# Shaping a nanobody against a CBS domain-containing protein

A surface rich in arginine and glutamine poses an awkward chemical problem. Its flexible, polar side chains are comfortable in water, so a binder must replace the hydrogen bonds it displaces while finding enough nonpolar surface to bury. Here that surface spans helices and loops of a CBS domain-containing protein from unclassified Candidatus Tectomicrobia.

Target sequence, possibly one domain of the protein: MLVGEACRSFTPQTETASLDSSIEELVEAVARDRGTRYLHIVDKDGRLLGIVGVRELMRVMGSQHINRNIRVALAYARAQTARDIMQQPVSVRVDETVEKALEVAVKSWLEDLPVTDAEGRVVGYLDCFEIMKNLSK

Starting nanobody: QVQLVESGGGLVQSGDSLRLSCTASGRTSFINIMGWYRQAPGKRRELVADILFGGRTNYADSVKGRFTISRDNTKDTVYLQMNSLKPEDTAVYYCNAWDSFLDEDYWGKGTQVTVSS

This is the structural model for those sequences.
Amino acid sequence: MLVGEACRSFTPQTETASLDSSIEELVEAVARDRGTRYLHIVDKDGRLLGIVGVRELMRVMGSQHINRNIRVALAYARAQTARDIMQQPVSVRVDETVEKALEVAVKSWLEDLPVTDAEGRVVGYLDCFEIMKNLSK
Amino acid sequence: QVQLVESGGGLVQSGDSLRLSCTASGRTSFINIMGWYRQAPGKRRELVADILFGGRTNYADSVKGRFTISRDNTKDTVYLQMNSLKPEDTAVYYCNAWDSFLDEDYWGKGTQVTVSS
Repeated sequence: MLVGEACRSFTPQTETASLDSSIEELVEAVARDRGTRYLHIVDKDGRLLGIVGVRELMRVMGSQHINRNIRVALAYARAQTARDIMQQPVSVRVDETVEKALEVAVKSWLEDLPVTDAEGRVVGYLDCFEIMKNLSK
Repeated sequence: QVQLVESGGGLVQSGDSLRLSCTASGRTSFINIMGWYRQAPGKRRELVADILFGGRTNYADSVKGRFTISRDNTKDTVYLQMNSLKPEDTAVYYCNAWDSFLDEDYWGKGTQVTVSS
């Protein structure tokens, strides 16, 4: 079964942000939705550029207890925008298999995967329940 | 999980330039910070420069204005352009990558840079 067949056709109004979103804006976005663990950093066309997780935000706000590596601590202490802390994007394409999506989800420890089209635009989401439901068939 | 392969070292004259490159392979999805360290004989390994996935850079004071770090995220490759080289820059240069998910550093085997007078 393909990801495009298994994913939810409705795209949730999940929290997205731009490269220039401030740290405060990112924190507020995550706090607004208790289910949000990752913000998707997108360009003006909706193309996925990166992700910002709660862990990365905590590194910015945390004390030296969280950031034991001084290089890492300095990098996060100087962060101003999503661009400064974002990670490489983790996603699956509409034309990939649900089995591939399971592999990606397990390796990334993400509960929800953004689904992208051929241009890299986020077009849907595939959560762990949708993956399991489509594998059990 | 991650392997780093450096290239571009060598022997040059004072005032010359060199360009180092380092390519990461393996599980690179969480490599946030890449950079260069160096170690001269009898000295501790020191940071030269690093660069975040989003492009922000940081340099040691001793190389500011002479060295430029850059990154090609589509190739998982970091570059160090070293201009106006001095004998004091002689060292083994190590590529470093930091995995933000595991909070782990990976190191290359190093490439020798030697600057003669």

All structures and outcomes are computed, so every statement about binding is a prediction from a modelled interface. Numbering is sequential along each chain and follows no antibody scheme. Each candidate is built on the best design so far and compared with it, and its substitutions are kept only if the interface improves.

## The binding loops and the target's polar surface

The first candidate carries F30I/L52Y, in CDR1 and CDR2, and the modelled interface deteriorates. Binder F30 had packed against target S108, whereas isoleucine finds no stable partner. Tyrosine at 52 only grazes target A75 and D84, where leucine had rested on D84. CDR1 also loses its hydrogen bonds to target M86 and Q88, suggesting that the loop as a whole is disturbed.

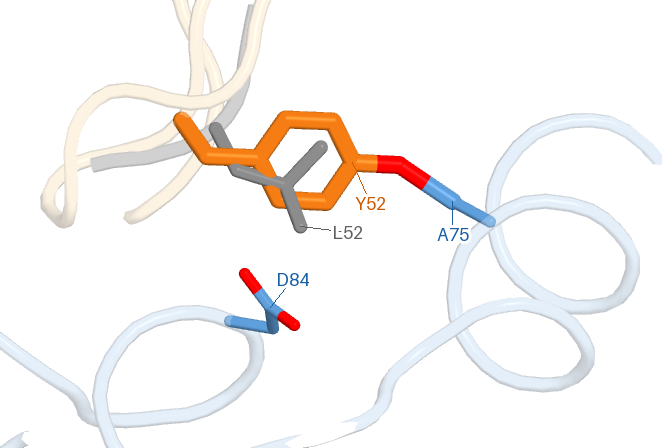
L52Y beside target A75 and D84, with the old side chain gray, the new one orange and target residues blue. Each close-up shows one of several predicted models, with close polar atoms joined by dashes; the discussion ignores those that don't recur across predictions.

For R56Q/F101W, in CDR2 and CDR3, the predicted effect is negative. Binder R56 had formed a salt bridge with target D84 and hydrogen bonds to the backbone of A75 and R78. Shorter, neutral glutamine hardly reaches them. Tryptophan at 101 preserves packing on target W109 and adds a backbone hydrogen bond to R55, which makes the arginine's loss the likelier cost.

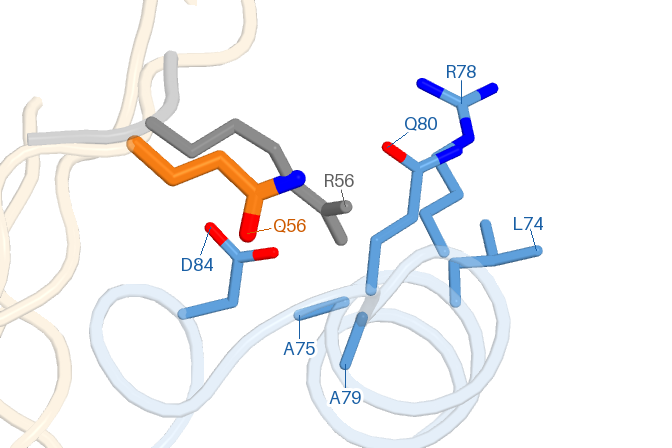
R56Q near target A75, R78 and D84.

N32G/F101P, in CDR1 and CDR3, makes the modelled interface deteriorate. Glycine gives up the asparagine's hydrogen bond to the target M86 backbone and its packing on Q87. Proline gains a backbone hydrogen bond to target R55 but leaves W109. Each substitution removes side-chain contact, and both alter backbone flexibility.

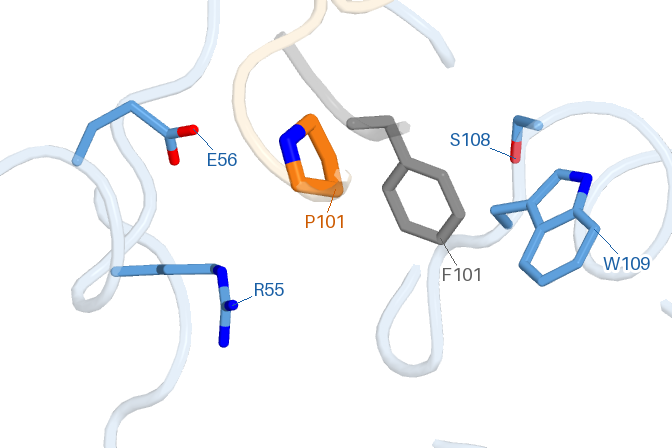
F101P near target R55, E56, S108 and W109.

The predicted effect of L52I/S100V, in CDR2 and CDR3, is strongly negative. Binder L52 had lain against target D84, while S100 hydrogen-bonded to Q87 and, through a backbone bond, to R59. Valine lacks the hydroxyl, and both replacements branch close to the main chain. No reliable binding arrangement emerges, so new contacts cannot be assigned.

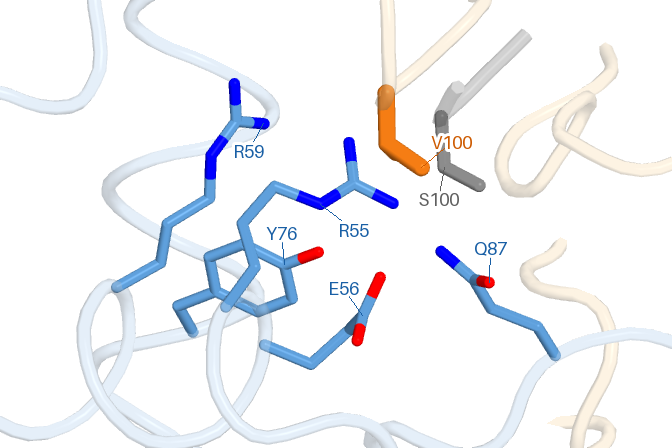
S100V among target R55, E56, R59, Y76 and Q87.

With D103G/D105N, both in CDR3, the modelled interface deteriorates sharply. Binder D103 had paired with target R68, and D105 with R71 while also hydrogen-bonding to N69. The complex can no longer be placed with confidence. Removing negative charge opposite these arginines is a plausible cause, although the two aspartates' contributions cannot be separated.

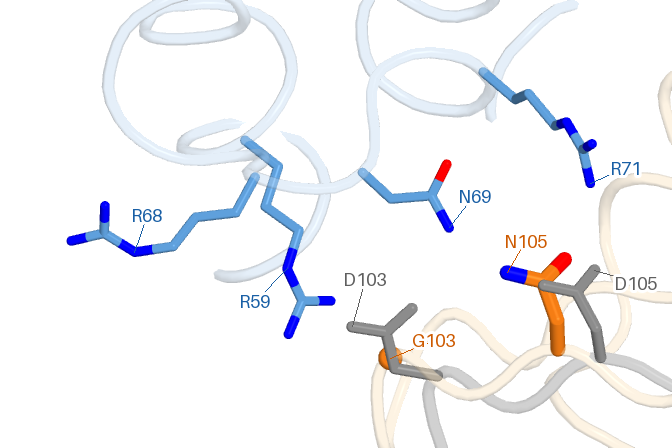
D103G and D105N near target R59, R68, N69 and R71.

D50L/S100N, in CDR2 and CDR3, has a negative predicted effect. Position 50 is marginal either way, skimming target R71 as aspartate and A75 as leucine. Asparagine at 100 keeps the backbone bond to target R59 but exchanges Q87 for E56 as its other partner. Binder N32 also shifts from target M86 and Q87 to Y76, so the polar network is rearranged without benefit.

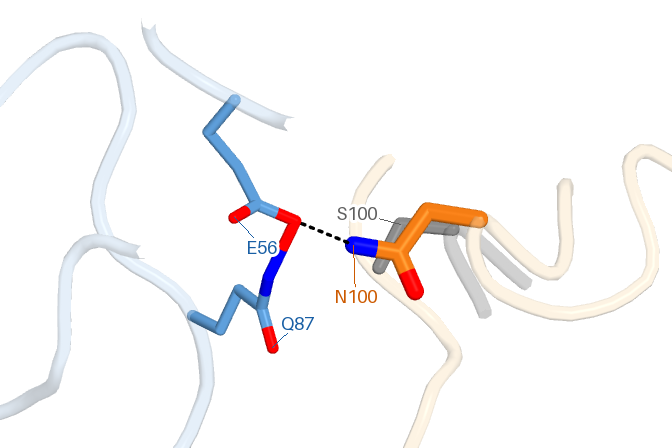
S100N with target E56 and Q87.

## CDR1 and the surface around target Y76

With R27E/N32F, both in CDR1, the modelled interface improves. Binder R27 had only brushed target K107, and glutamate makes no lasting contact. Phenylalanine at 32 trades a hydrogen bond to the target M86 backbone for packing on Y76 and I85, nonpolar surfaces that suit an aromatic ring. The loop resettles, with binder F30 moving from target S108 to Q87 and Q88, and S29 taking over backbone bonding to Q88. The new packing probably matters most, though charge reversal at 27 could help near a basic target. Both substitutions enter the best design so far.

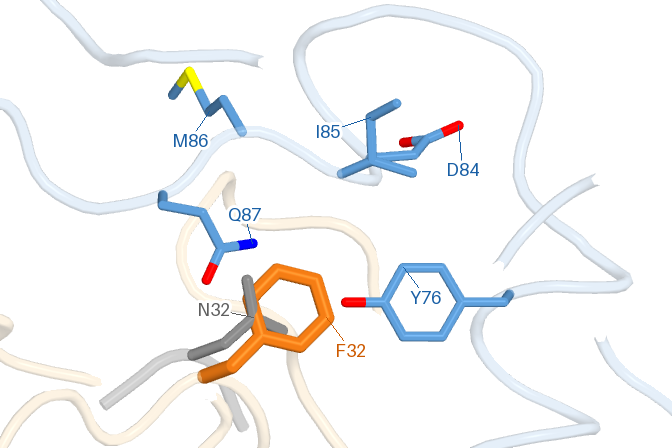
N32F with target Y76, D84, I85, M86 and Q87.

F32Y/D103H, in CDR1 and CDR3, gives a strongly negative predicted effect. Tyrosine retains target Y76 and I85, adds Q87 and hydrogen-bonds to the D84 backbone. Histidine packs and hydrogen-bonds with target R59, which D103 only grazes in the best design so far. These gains do not explain the result. The cost may lie in the lost charge, or in binder S29 and F30 leaving target Q88.

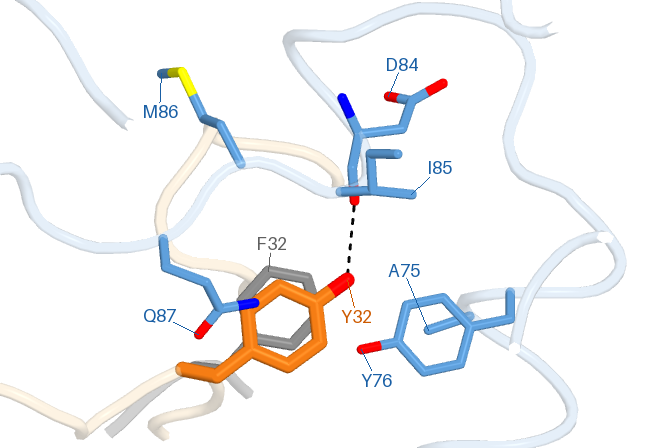
F32Y near target Y76, D84, I85 and Q87.

The modelled interface deteriorates markedly with F30L/N58E, in CDR1 and CDR2. Leucine still meets target Q87 but misses Q88, which the larger ring had covered. Binder N58 had packed against target R78, and glutamate scarcely touches it despite the complementary charge. Binder S29 also loses its bond to target Q88, and L52 its packing on D84.

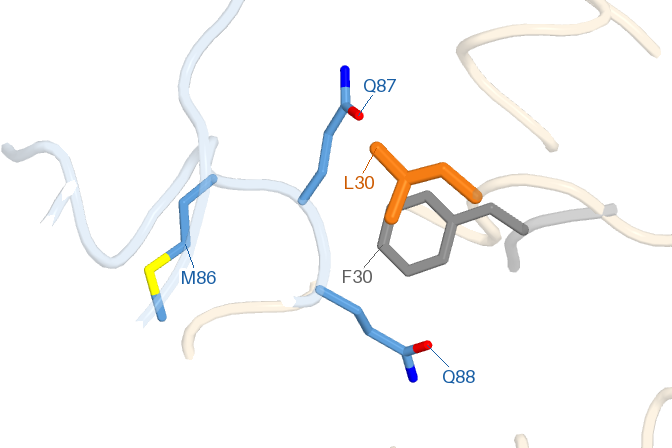
F30L beside target M86, Q87 and Q88.

For I33L/L52F, in CDR1 and CDR2, the predicted effect is negative. Binder I33 had packed on target V72, a natural aliphatic pairing, while leucine merely skims R71. Phenylalanine at 52 covers target A75 as well as D84, but binder S29 and F30 lose their hold on the Q87–Q88 stretch. The added bulk apparently fails to compensate.

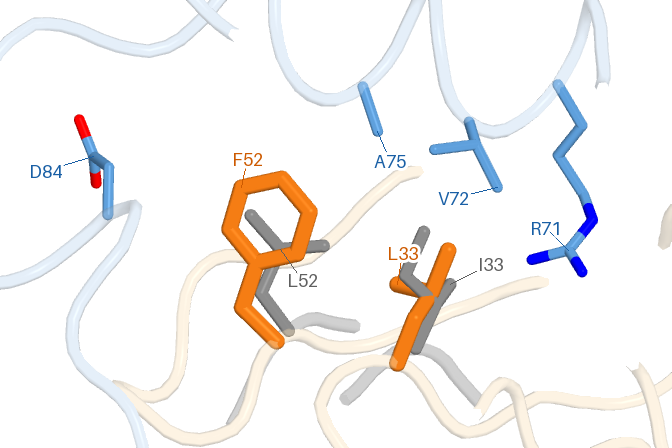
I33L and L52F near target R71, V72, A75 and D84.

## The target's M86–P89 loop and W109

F53Y/F101R, in CDR2 and CDR3, improves the modelled interface. Tyrosine keeps the phenylalanine's packing along target M86, Q87 and Q88 and extends it to P89. Binder F101 had by now settled on target Q87, whereas arginine lies against W109 and makes a backbone hydrogen bond to R55. Its guanidinium group could favor an aromatic face like that of W109. Binder F30 returns to target S108. The pair is carried into the best design so far, with the credit unresolved between them.

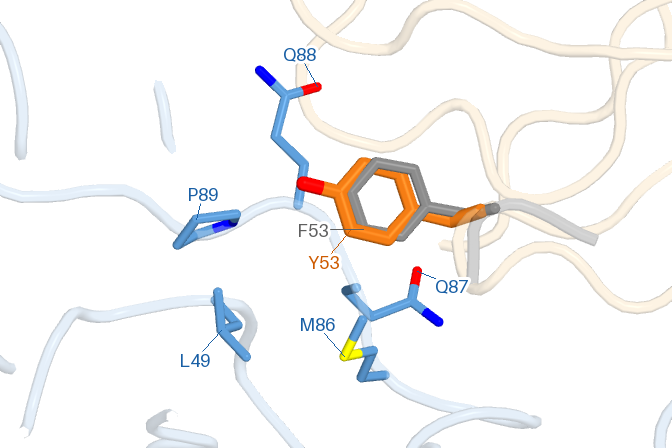
F53Y with target L49 and the M86–P89 loop.

F32Q/Y53F, in CDR1 and CDR2, has a large negative predicted effect. Glutamine hydrogen-bonds to the target M86 backbone but abandons the ring's packing on Y76, I85 and Q87. Phenylalanine at 53 touches the same target loop residues as tyrosine. That points toward position 32, although binder R101 also loses its bond to target R55.

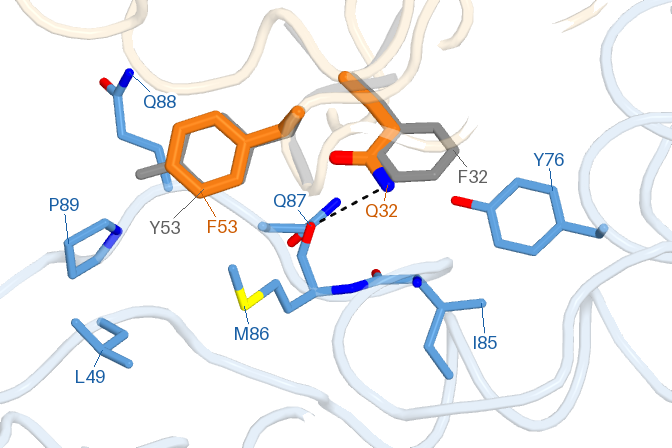
F32Q and Y53F near target Y76, I85 and the M86–P89 loop.

The modelled interface deteriorates with Y53S/N96Y, in CDR2 and CDR3. Serine replaces broad packing along target M86–P89 with backbone-mediated hydrogen bonds to M86 and Q88. Tyrosine at 96 leans on target R71, to which asparagine had hydrogen-bonded, and framework residue Y37 loses its own bond to that arginine. Each site seems to have received the less suitable chemistry.

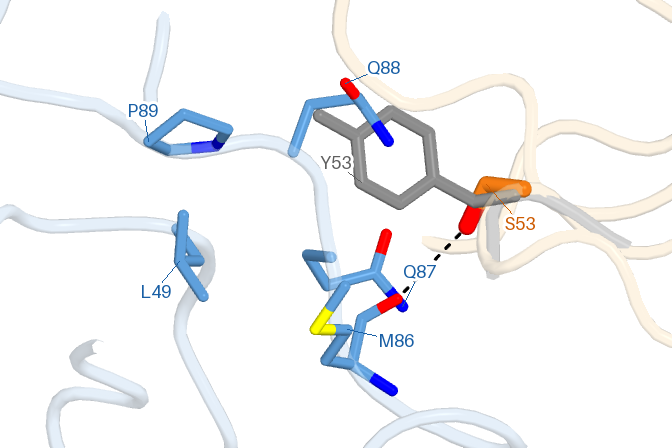
Y53S beside target L49 and the M86–P89 loop.

With S29R/Y53S, in CDR1 and CDR2, the predicted effect is strongly negative. Arginine reaches target V90 and S108, where serine had only brushed Q88. Serine at 53 again sacrifices the aromatic packing, making just a hydrogen bond to the target M86 backbone, and binder R101 loses its bond to target R55. Extra reach at the edge apparently cannot replace the ring.

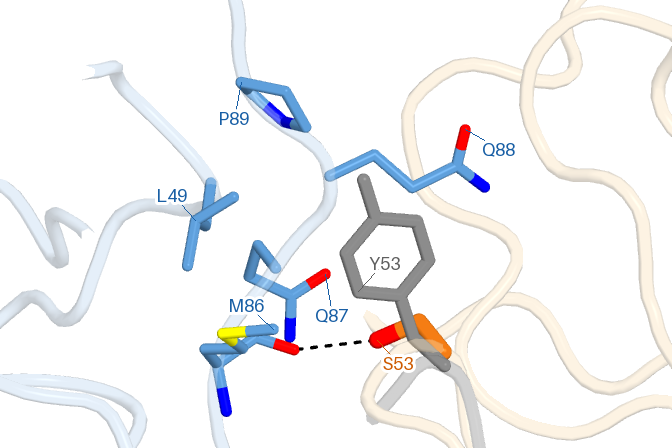
Y53S near target M86, Q87, Q88 and P89.

## Around target R71, V72 and D84

F32I/R56K, in CDR1 and CDR2, makes the modelled interface deteriorate substantially. Isoleucine holds target Q87 but misses Y76 and I85, suggesting that hydrophobicity alone is insufficient here. Lysine preserves the salt bridge to target D84 and the bond to the R78 backbone, though it no longer packs on R78. Binder S100 and R101 also lose hydrogen bonds to target Q87 and R55, respectively.

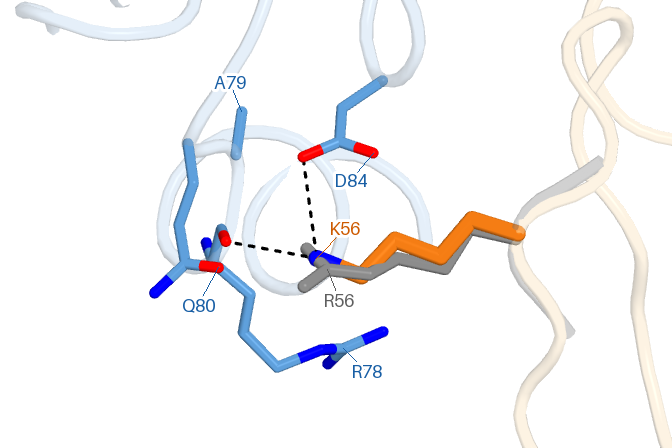
R56K with target R78, A79, Q80 and D84.

The predicted effect of I33V/R101Y, in CDR1 and CDR3, is negative. The shorter valine packs on target A75 instead of V72. Tyrosine packs and hydrogen-bonds with target Q87, giving up the arginine's contacts with R55 and W109. Binder F30 leaves target S108 and Y53 leaves P89, so the disturbance appears to spread across the loops.

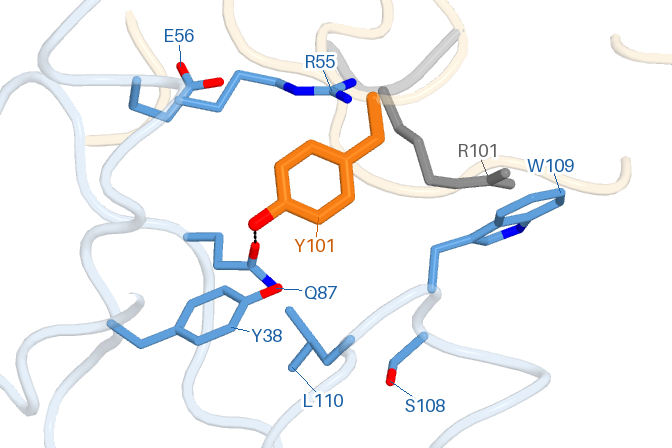
R101Y among target R55, E56, Q87, S108 and W109.

For S29K/I33D, both in CDR1, the modelled interface deteriorates. Lysine makes only glancing contact with target Q88, V90 and K107, little more than serine did. Aspartate gains a salt bridge to target R71 at the expense of packing on V72, and binder R101 leaves target W109. Since binder D105 already pairs with that arginine, another acid may add little.

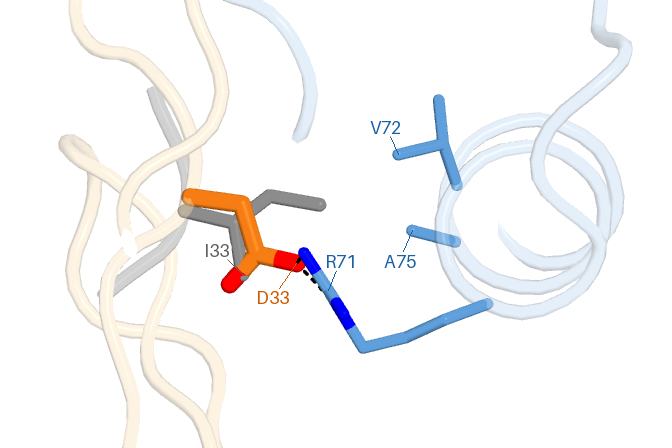
I33D near target R71, V72 and A75.

I33L/D105E, in CDR1 and CDR3, has a negative predicted effect. Leucine packs on target R71 in place of V72. Glutamate keeps the aspartate's charge but loses its salt bridge to target R71 and hardly meets N69. Binder D50 picks up a salt bridge to that arginine without rescuing the design, suggesting that side-chain length and branching matter here as well as charge.

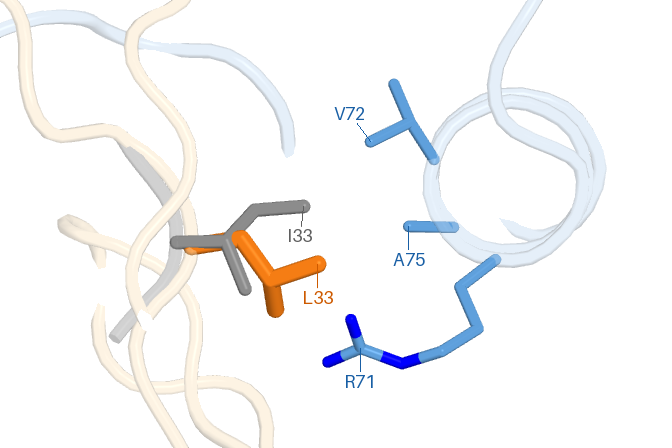
I33L near target R71, V72 and A75.

## What this target wants

The best design overall carries R27E/N32F/F53Y/F101R. Its modelled interface is greatly improved over the start, although the prediction is only moderately confident.

Final nanobody: QVQLVESGGGLVQSGDSLRLSCTASGETSFIFIMGWYRQAPGKRRELVADILYGGRTNYADSVKGRFTISRDNTKDTVYLQMNSLKPEDTAVYYCNAWDSRLDEDYWGKGTQVTVSS

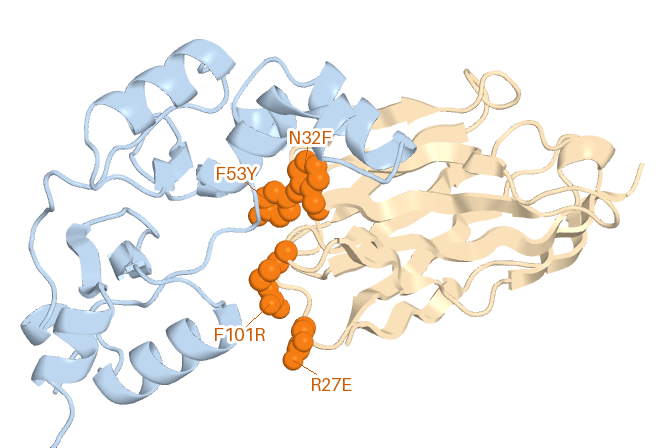
The final complex, with the target pale blue, the binder pale orange and side chains that differ from the start as orange spheres.

Because substitutions came in pairs, individual preferences remain inferences. The predictions favor aromatic packing in the binder: phenylalanine at 32 against target Y76, I85 and Q87, tyrosine or possibly phenylalanine at 53 along M86–P89, and phenylalanine at 30 by S108. They also favor isoleucine at 33, since every replacement loses target V72. Binder W98 packs on target R59, V72 and Y76 but was never varied.

Around this packing, the predictions favor precisely placed polar groups. Binder R56 pairs with target D84, and R101 lies against W109. Aspartates at 103 and 105 meet target R68 and R71, binder Y37 and N96 hydrogen-bond to R71, and the small serine at 100 bonds to target Q87.

The predictions argue against exchanging the rings at 32 and 53 for small or polar side chains, replacing leucine at 52, neutralizing the CDR3 aspartates, or lengthening D105. A new hydrogen bond or salt bridge is not expected to help when it displaces well-fitted packing.